Substitutions at the interface of a nanobody designed against TusB

The starting design was a 115-residue nanobody set against TusB, a sulfurtransferase complex subunit from Acinetobacter. All structures were computed models, and all binding outcomes were predicted from them rather than measured.

Target sequence: MNNTIYLIQTSFASTASALNKVQQVFVEGDQIVIMGEALSALTSENMRSFQSYYCLNNERTLLNPDLSSAIIPLDYSVFADLVLQYKRSVSFK

Starting nanobody: QLQLVESGGGLVQAGGSMRLSCAASRNIDYYTVGWHRQAPGKQRELVAKIVGSFTGYADSVKGRFTISRDNTKNTVYLQMNSLKVEDTAVYYCAAQENYTGRLYWGQGTQVTVSS

Here is the predicted structure of the unmutated complex.
């Protein structure tokens, strides 16, 4: 796809800012994967801007249980396949 | 492969109500579904989404619009209440396949809110 996949690997404190930056450049067909500590920073409020959010299945325990249905968990092999479908990957750390 | 057909748009007076439907050609259990709109001269924006039991709304429509799903009919609805002239747009249904990220769009349905 001629689109970007965004990997949000930020600290707890930086995650909301990173999501705001993605919102400024996000185009239809782009994707967002939330990884590591950034998962614990998610709220229903900061998950409203994008239609789909992804995480790694082995990191689901970092996510607020109330948001478990709001995100799509991926096994690592499925995550790798998903990333390969995009022309660009951009990491926020 | 997935086809989406929006319906229910039309002309309505400000303060009125309207329900849009997005009929999918097959089961959409493993898709995220969103309603987007595009007003003349503006970029397309997400107004509502449904992911399993989770729903999300843009600030501009929160409290007025409700997204829902009937899985027995493979259909997603957008109930629009207290409509404003600013809600005038073409409304598009978008379904995104969970594990491939593949995005499918409907043809759009025009909503026109007159004062």
């Amino acid at each position: 796809m001629n689109n970007t996949i965004y990997l949000i690997q930020t600290s707890f404190a930086s995650t909301a800012s990173a999501l705001n930056k993605v919102q400024q450049v996000f185009v239809e067909g782009d994707q967002i994967v939330i990884m590591g500590e950034a998962l614990s920073a998610l709220t229903s409020e900061n998950m409203r801007s994008f239609q789909s959010y992804y995480c790694l299945n082995n990191e689901r325990t970092l996510l607020n249980p109330d948001l478990s249905s709001a995100i799509i968990p991926l096994d690592y092999s499925v995550f790798a396949d998903l990333v390969l479908q995009y022309k660009r990957s951009v990491s926020f750390k | 492969q997935l086809q989406l057909v929006e319906s229910g748009g039309g002309l309505v007076q400000a303060g009125g109500s309207m329900r849009l439907s997005c009929a999918a050609s097959r089961n959409i259990d493993y898709y995220t579904v969103g309603w987007h709109r595009q007003a003349p001269g503006k970029q397309r924006e997400l107004v509502a989404k449904i992911v399993g039991s989770f729903t999300g709304y843009a600030d501009s429509v929160k409290g007025r619009f409700t997204i829902s799903r009937d899985n027995t009919k493979n259909t997603v609805y957008l109930q629009m209440n207290s409509l404003k002239v600013e809600d005038t747009a073409v409304y598009y249904c978008a379904a995104q396949e969970n594990y491939t990220g593949r995005l499918y769009w409907g043809q759009g349905t025009q909503v026109t809110v007159s004062s």

Residues are numbered sequentially along each chain, without an antibody numbering scheme. The nanobody sat over the target loop carrying F50, Q51 and S52, which it met with T32 from CDR1, K49 from CDR2, A94 and Q96 from CDR3, and framework residues H36 and L46. CDR2 also covered target S69 and A70, while CDR3 ran beside the strand bearing target Y54 and reached a hydrophobic patch of I72, L74 and V78. Binder R44 and D59 formed salt bridges with target E28 and R48, respectively. This design served as the current lead at the outset.

The first mutant carried K49F in CDR2. The lysine had hydrogen-bonded to the backbone of target M47 and F50 and rested against F50 and Q51. Introducing K49F was predicted to lower binding sharply. No reliable docked arrangement emerged, plausibly because a phenyl ring cannot donate hydrogen bonds to backbone carbonyls as a lysine amino group can.

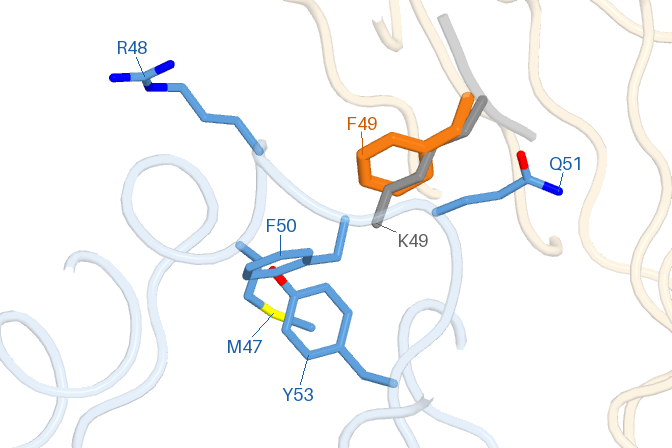
Binder K49F with target M47, R48, F50, Q51 and Y53, showing the old side chain in gray, the new one in orange and the target residues in blue. Only one of the repeated predictions is pictured each time, with dashes for its possible hydrogen bonds; some don't hold up in repeat predictions, and the text doesn't count them.

F54S replaced a CDR2 ring that lay against target S44 and A70. The computed verdict was severe impairment, and the mutant could not be placed with confidence. Serine was probably too small and polar to cover that surface as phenylalanine had.

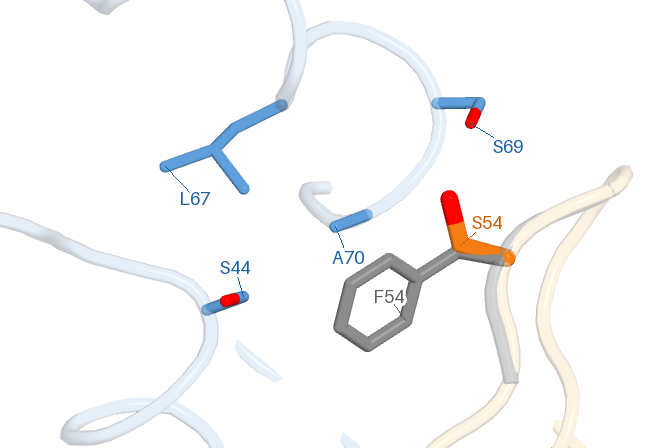
Binder F54S, overlaid on the lead's pose, with target S44, L67, S69 and A70.

Q96L changed the CDR3 glutamine that hydrogen-bonded to target Q31 and S52. Its expected effect on affinity was strongly detrimental, and the binding geometry became uncertain. Leucine has no side-chain donor or acceptor, so it likely suited these polar neighbors poorly.

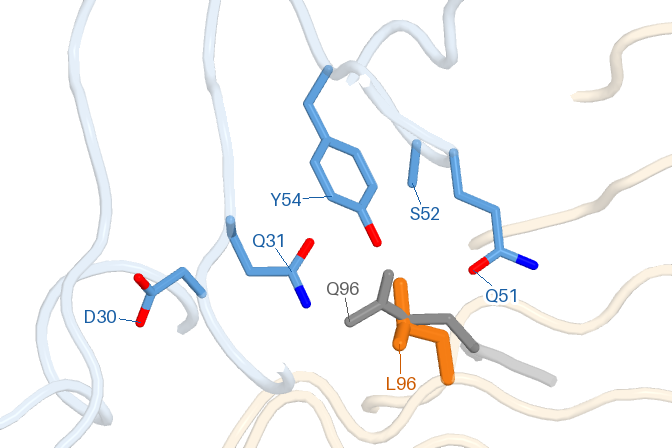
Binder Q96L with target D30, Q31, Q51, S52 and Y54.

Y99F removed the hydroxyl from the CDR3 tyrosine that leaned on target I72, L74 and V78. Swapped into the current lead, it greatly impaired modeled binding and left no dependable complex. The contacts did not explain this, since the tyrosine had shown only packing, which phenylalanine should also be able to provide.

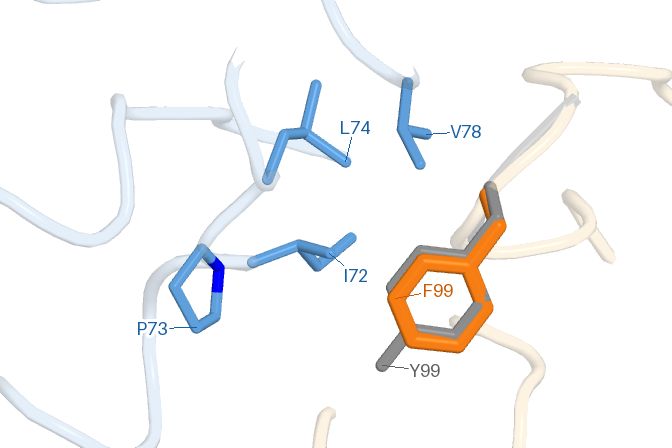
Binder Y99F with target I72, P73, L74 and V78.

The next mutant combined G34H, V51T and A95L, one in each CDR. Binder G34 and A95 had only grazed target Q51, while V51 sat against target A70. In the prediction, the combination appeared to compromise binding badly, with no settled orientation. Larger side chains may have crowded target Q51, although no single substitution could be blamed.

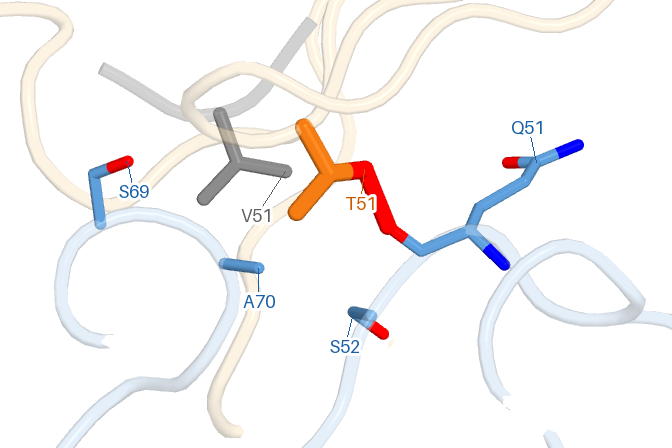
Binder V51T with target Q51, S52, S69 and A70.

V51S and Y57E in CDR2 were then joined with E97L in CDR3. The valine had contacted target A70, the tyrosine had brushed R48, and the glutamate had made a backbone hydrogen bond to Y54. Swapping these in was predicted to leave the nanobody a much weaker binder. Its position was unresolved, and lost hydrophobic contact with target A70 was only one possible cause.

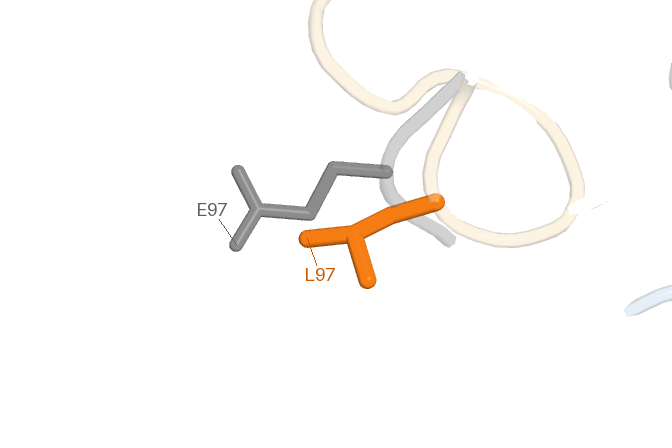
Binder E97L, overlaid on the lead's pose, with no target residue near enough to draw.

V51I, taken alone, added a methylene group to the CDR2 side chain facing target A70. Introducing it lowered predicted binding steeply and yielded no trustworthy complex. The valine's simple packing contact offered no clear explanation for so large a response.

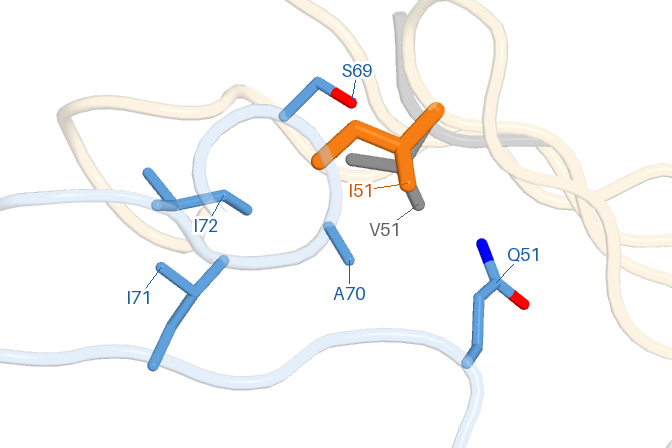
Binder V51I with target Q51, S69, A70, I71 and I72.

T32H altered a well-connected CDR1 residue. The threonine had hydrogen-bonded to target Q51 and S52, held Q51 through the backbone as well, and nestled against S52 and I72. With histidine there, the computed verdict was major impairment. No convincing fit was found, perhaps because an imidazole ring cannot put its polar atoms where a short side chain puts its hydroxyl.

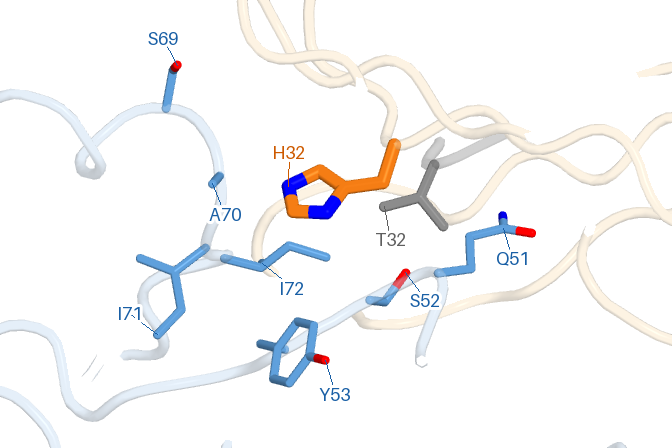
Binder T32H with nearby target residues, including Q51, S52 and I72.

T32Y exchanged the same threonine, beside target Q51, S52 and I72, for an aromatic residue with its own hydroxyl. The expected effect on affinity was again strongly detrimental, and the docking was uncertain. Tyrosine carries its hydroxyl much farther from the backbone, which suggested that size and reach mattered here along with polarity.

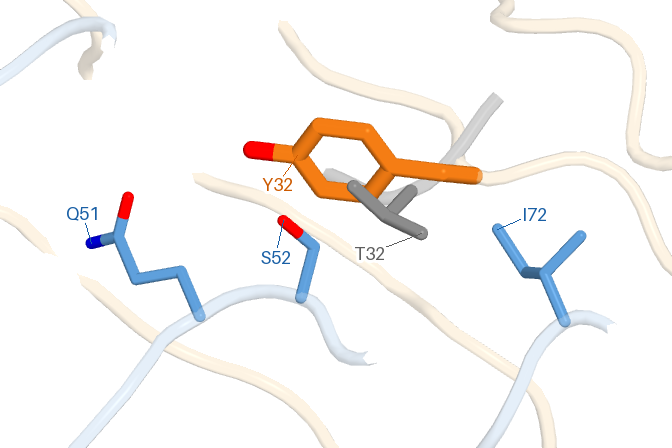
Binder T32Y with target Q51, S52 and I72.

Another mutant combined V51I with N98Y and L103Q in CDR3. Binder V51 had touched target A70, N98 had lain against target I72 with a backbone hydrogen bond to Y54, and L103 had scarcely reached target G29. Swapped into the current lead, still the starting design, the set boosted predicted binding. This mutant became the current lead, and all three substitutions were carried forward.

Binder I51 and Y98 kept their predecessors' contacts, while Q103 gained a hydrogen bond to the backbone of target G29. Elsewhere, binder Q96 gained a hydrogen bond to target Y54, and binder W105 gained one to target E28. Target S69 lost its hydrogen bond with binder S53 but came to rest against F54. An amide at position 103 plausibly suited the loop backbone better than leucine, though its contribution was not isolated. V51I had been harmful alone, so its effect apparently depended on the other substitutions or was outweighed by them.

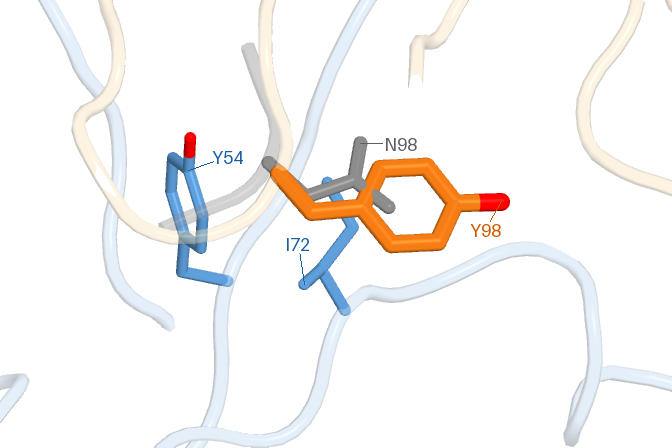
Binder N98Y with target Y54 and I72.

Q96A, Y98L and Q103N were next made together in CDR3. Binder Q96 had hydrogen-bonded to target Q31, S52 and Y54, binder Y98 had engaged Y54 and I72, and binder Q103 had bonded to the G29 backbone. In the calculation, the set appeared to compromise binding severely, with no reliable placement. Alanine cannot make side-chain hydrogen bonds and asparagine has less reach than glutamine, but the loss of the aromatic ring could also have contributed.

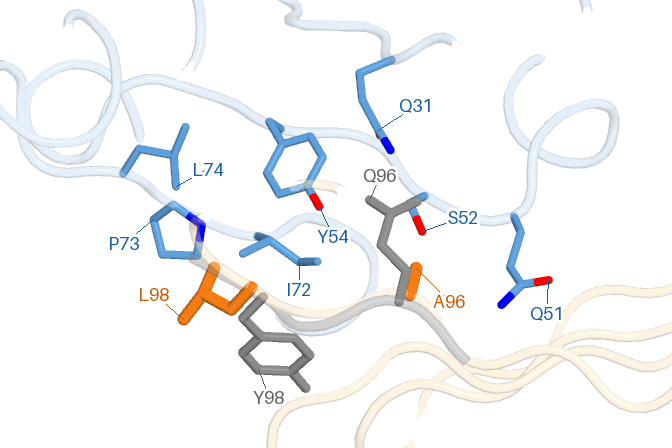
Binder Y98L and Q96A with target residues including Q31, S52, Y54 and I72.

V33W in CDR1 came with S53R and Y57H in CDR2. The original residues had made only glancing contact with target Q51, S69 and R48, respectively. Swapping these in was expected to leave a far weaker binder, and no clear binding mode remained. Such light contacts explained little, although tryptophan and arginine may have needed more room than was available.

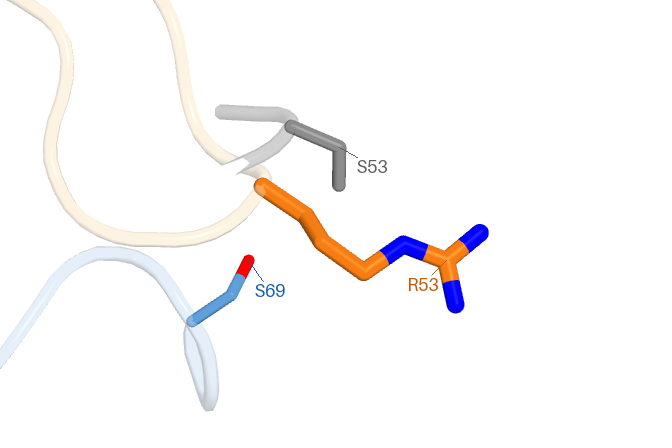
Binder S53R, overlaid on the lead's pose, with target S69.

S53T and G56L in CDR2 were combined with Y98W in CDR3. The serine had skimmed target S69, the glycine had no consistent partner, and the tyrosine had met target Y54 and I72. Introducing the three was predicted to lower binding greatly, leaving the complex poorly defined. Replacing glycine might have strained CDR2, or tryptophan might have fitted badly beside target I72.

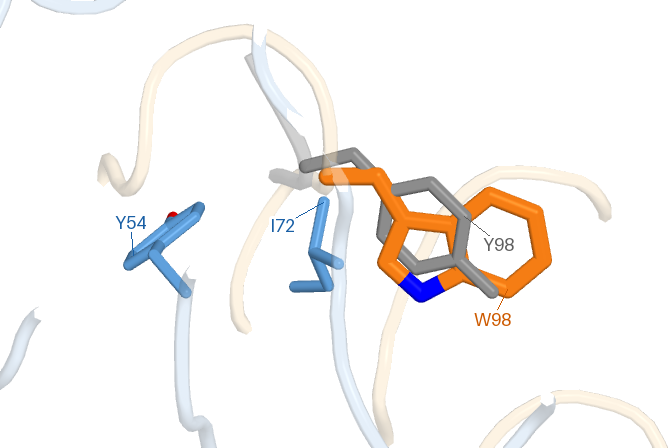
Binder Y98W, overlaid on the lead's pose, with target Y54 and I72.

The following mutant carried T32N, V33S and Q96T. Binder T32 had bonded to target Q51 and S52 and touched I72, binder V33 had grazed Q51, and binder Q96 had bonded to Q31, S52 and Y54. The modeled verdict was severe impairment. Binder N32 still hydrogen-bonded to target Q51 and S52 but lacked the backbone bond to Q51 and the contact with I72. Binder S33 remained marginal, T96 bonded only to target S52, and G34 lost a backbone hydrogen bond to target Q51. Keeping the side chains polar was evidently insufficient, perhaps because the CDR1 backbone no longer held the target loop closely.

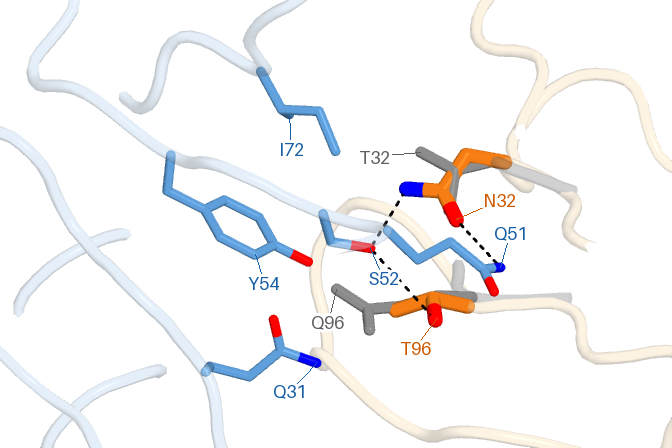
Binder T32N and Q96T with target Q31, Q51, S52, Y54 and I72.

Q96S alone shortened the CDR3 side chain that bonded to target Q31, S52 and Y54. Its predicted effect on affinity was beneficial, and this mutant became the current lead. Serine retained only the bond to target Q31, but binder Q103 now pressed against target G29 and gained a hydrogen bond to the backbone of D30. A small polar residue may have let CDR3 settle closer to that loop, more than repaying the bonds given up at position 96.

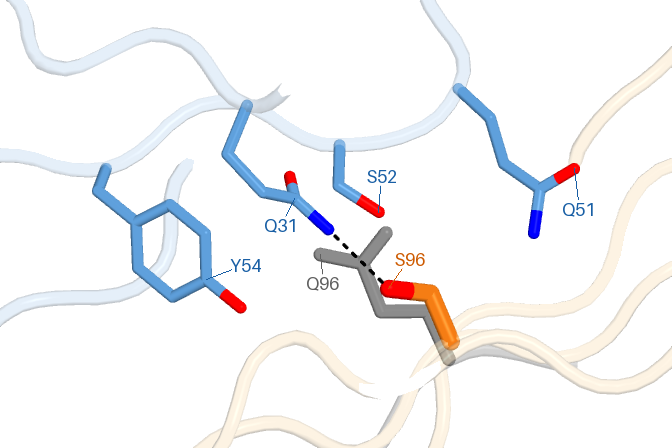
Binder Q96S with target Q31, Q51, S52 and Y54.

I51V, Y98N and Q103L restored three starting residues while retaining S96. The isoleucine had contacted target A70, the tyrosine Y54 and I72, and the glutamine G29 and D30. Swapped into the current lead, the reversions greatly impaired computed binding. Binder V51 still met target A70, and N98 still met target I72 but without the backbone bond to Y54. Binder L103 merely brushed target G29 and Q51. Binder T32 lost its side-chain bonds to target Q51 and S52 and its contact with I72. New contacts, including a bond from binder S96 to target S52, did not compensate. The three earlier substitutions thus seemed, as a group, to support the interface well beyond their own positions.

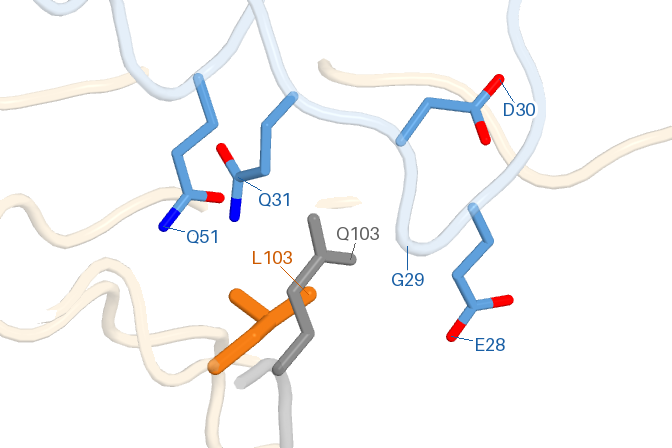
Binder Q103L with target E28, G29, D30, Q31 and Q51.

G34A, I51V and Y98D altered all three CDRs. The glycine had made a backbone hydrogen bond to target Q51, the isoleucine had rested on A70, and the tyrosine had covered I72 while its backbone bonded to Y54. In the prediction, this set appeared to compromise binding heavily, and no credible arrangement emerged. An added methyl group near target Q51 and a charge beside hydrophobic I72 were both plausible causes.

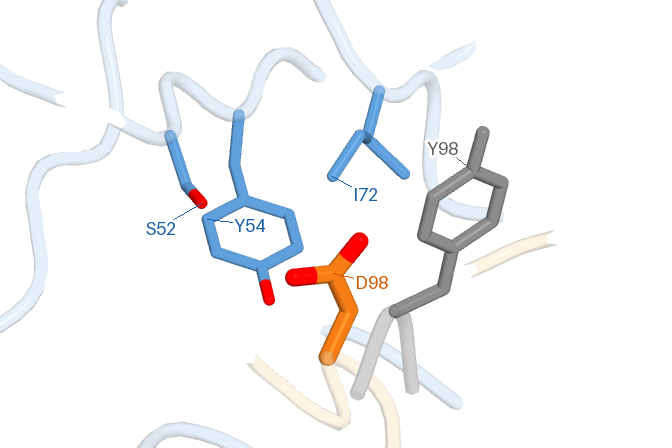
Binder Y98D, overlaid on the lead's pose, with target S52, Y54 and I72.

T32V was combined with G56L and S96Q. The threonine had bonded to target Q51 and S52 and touched I72, the glycine had made no lasting contact, and the serine had bonded to target Q31. Swapping these in was predicted to leave a much weaker binder, with no dependable orientation. Valine resembles threonine in shape but lacks its hydroxyl, and S96Q undid a favorable substitution, so several effects may have added together.

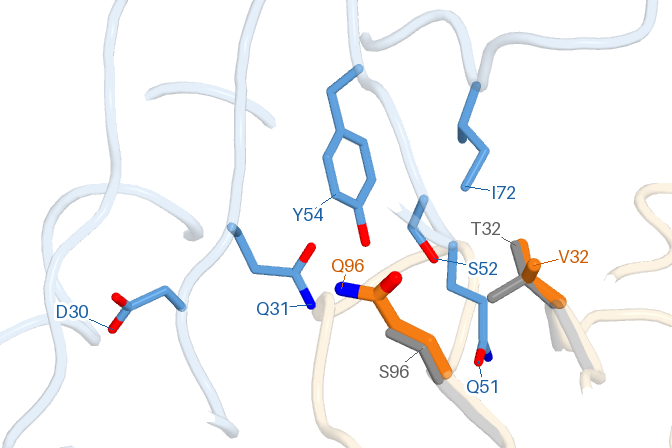
Binder T32V and S96Q, overlaid on the lead's pose, with target residues including Q31, Q51, S52 and I72.

The best design overall carried V51I, Q96S, N98Y and L103Q. It was predicted to bind far better than the starting nanobody, and its interface was modeled with confidence.

Final nanobody: QLQLVESGGGLVQAGGSMRLSCAASRNIDYYTVGWHRQAPGKQRELVAKIIGSFTGYADSVKGRFTISRDNTKNTVYLQMNSLKVEDTAVYYCAASEYYTGRQYWGQGTQVTVSS

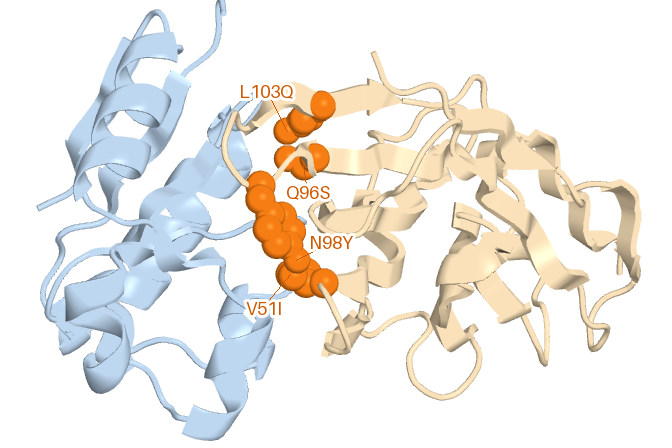
The whole final complex, with TusB in pale blue, the nanobody in pale orange and the side chains that differ from the start as orange spheres.

Taken together, the predictions favored a close polar fit around target F50, Q51 and S52, with threonine at binder position 32, lysine at 49 and glycine retained at 34. They favored phenylalanine at 54 over target S69 and A70, and tyrosine at 99 against target L74 and V78. In CDR3, which held target Y54 through backbone hydrogen bonds, a small polar serine did best at 96, facing target Q31. Glutamine at 103, reaching the backbone of target G29 and D30, was favored as part of a set with tyrosine at 98 over target I72 and isoleucine at 51 over target A70.

The predictions disfavored rings at binder positions 32 and 49, serine at 54, leucine at 96, phenylalanine at 99 and isoleucine at 51 on its own. Combinations that added bulk beside target Q51 also fared poorly, so the modeled preference was to preserve the compact contacts at that loop and extend hydrogen bonding toward target G29 and D30.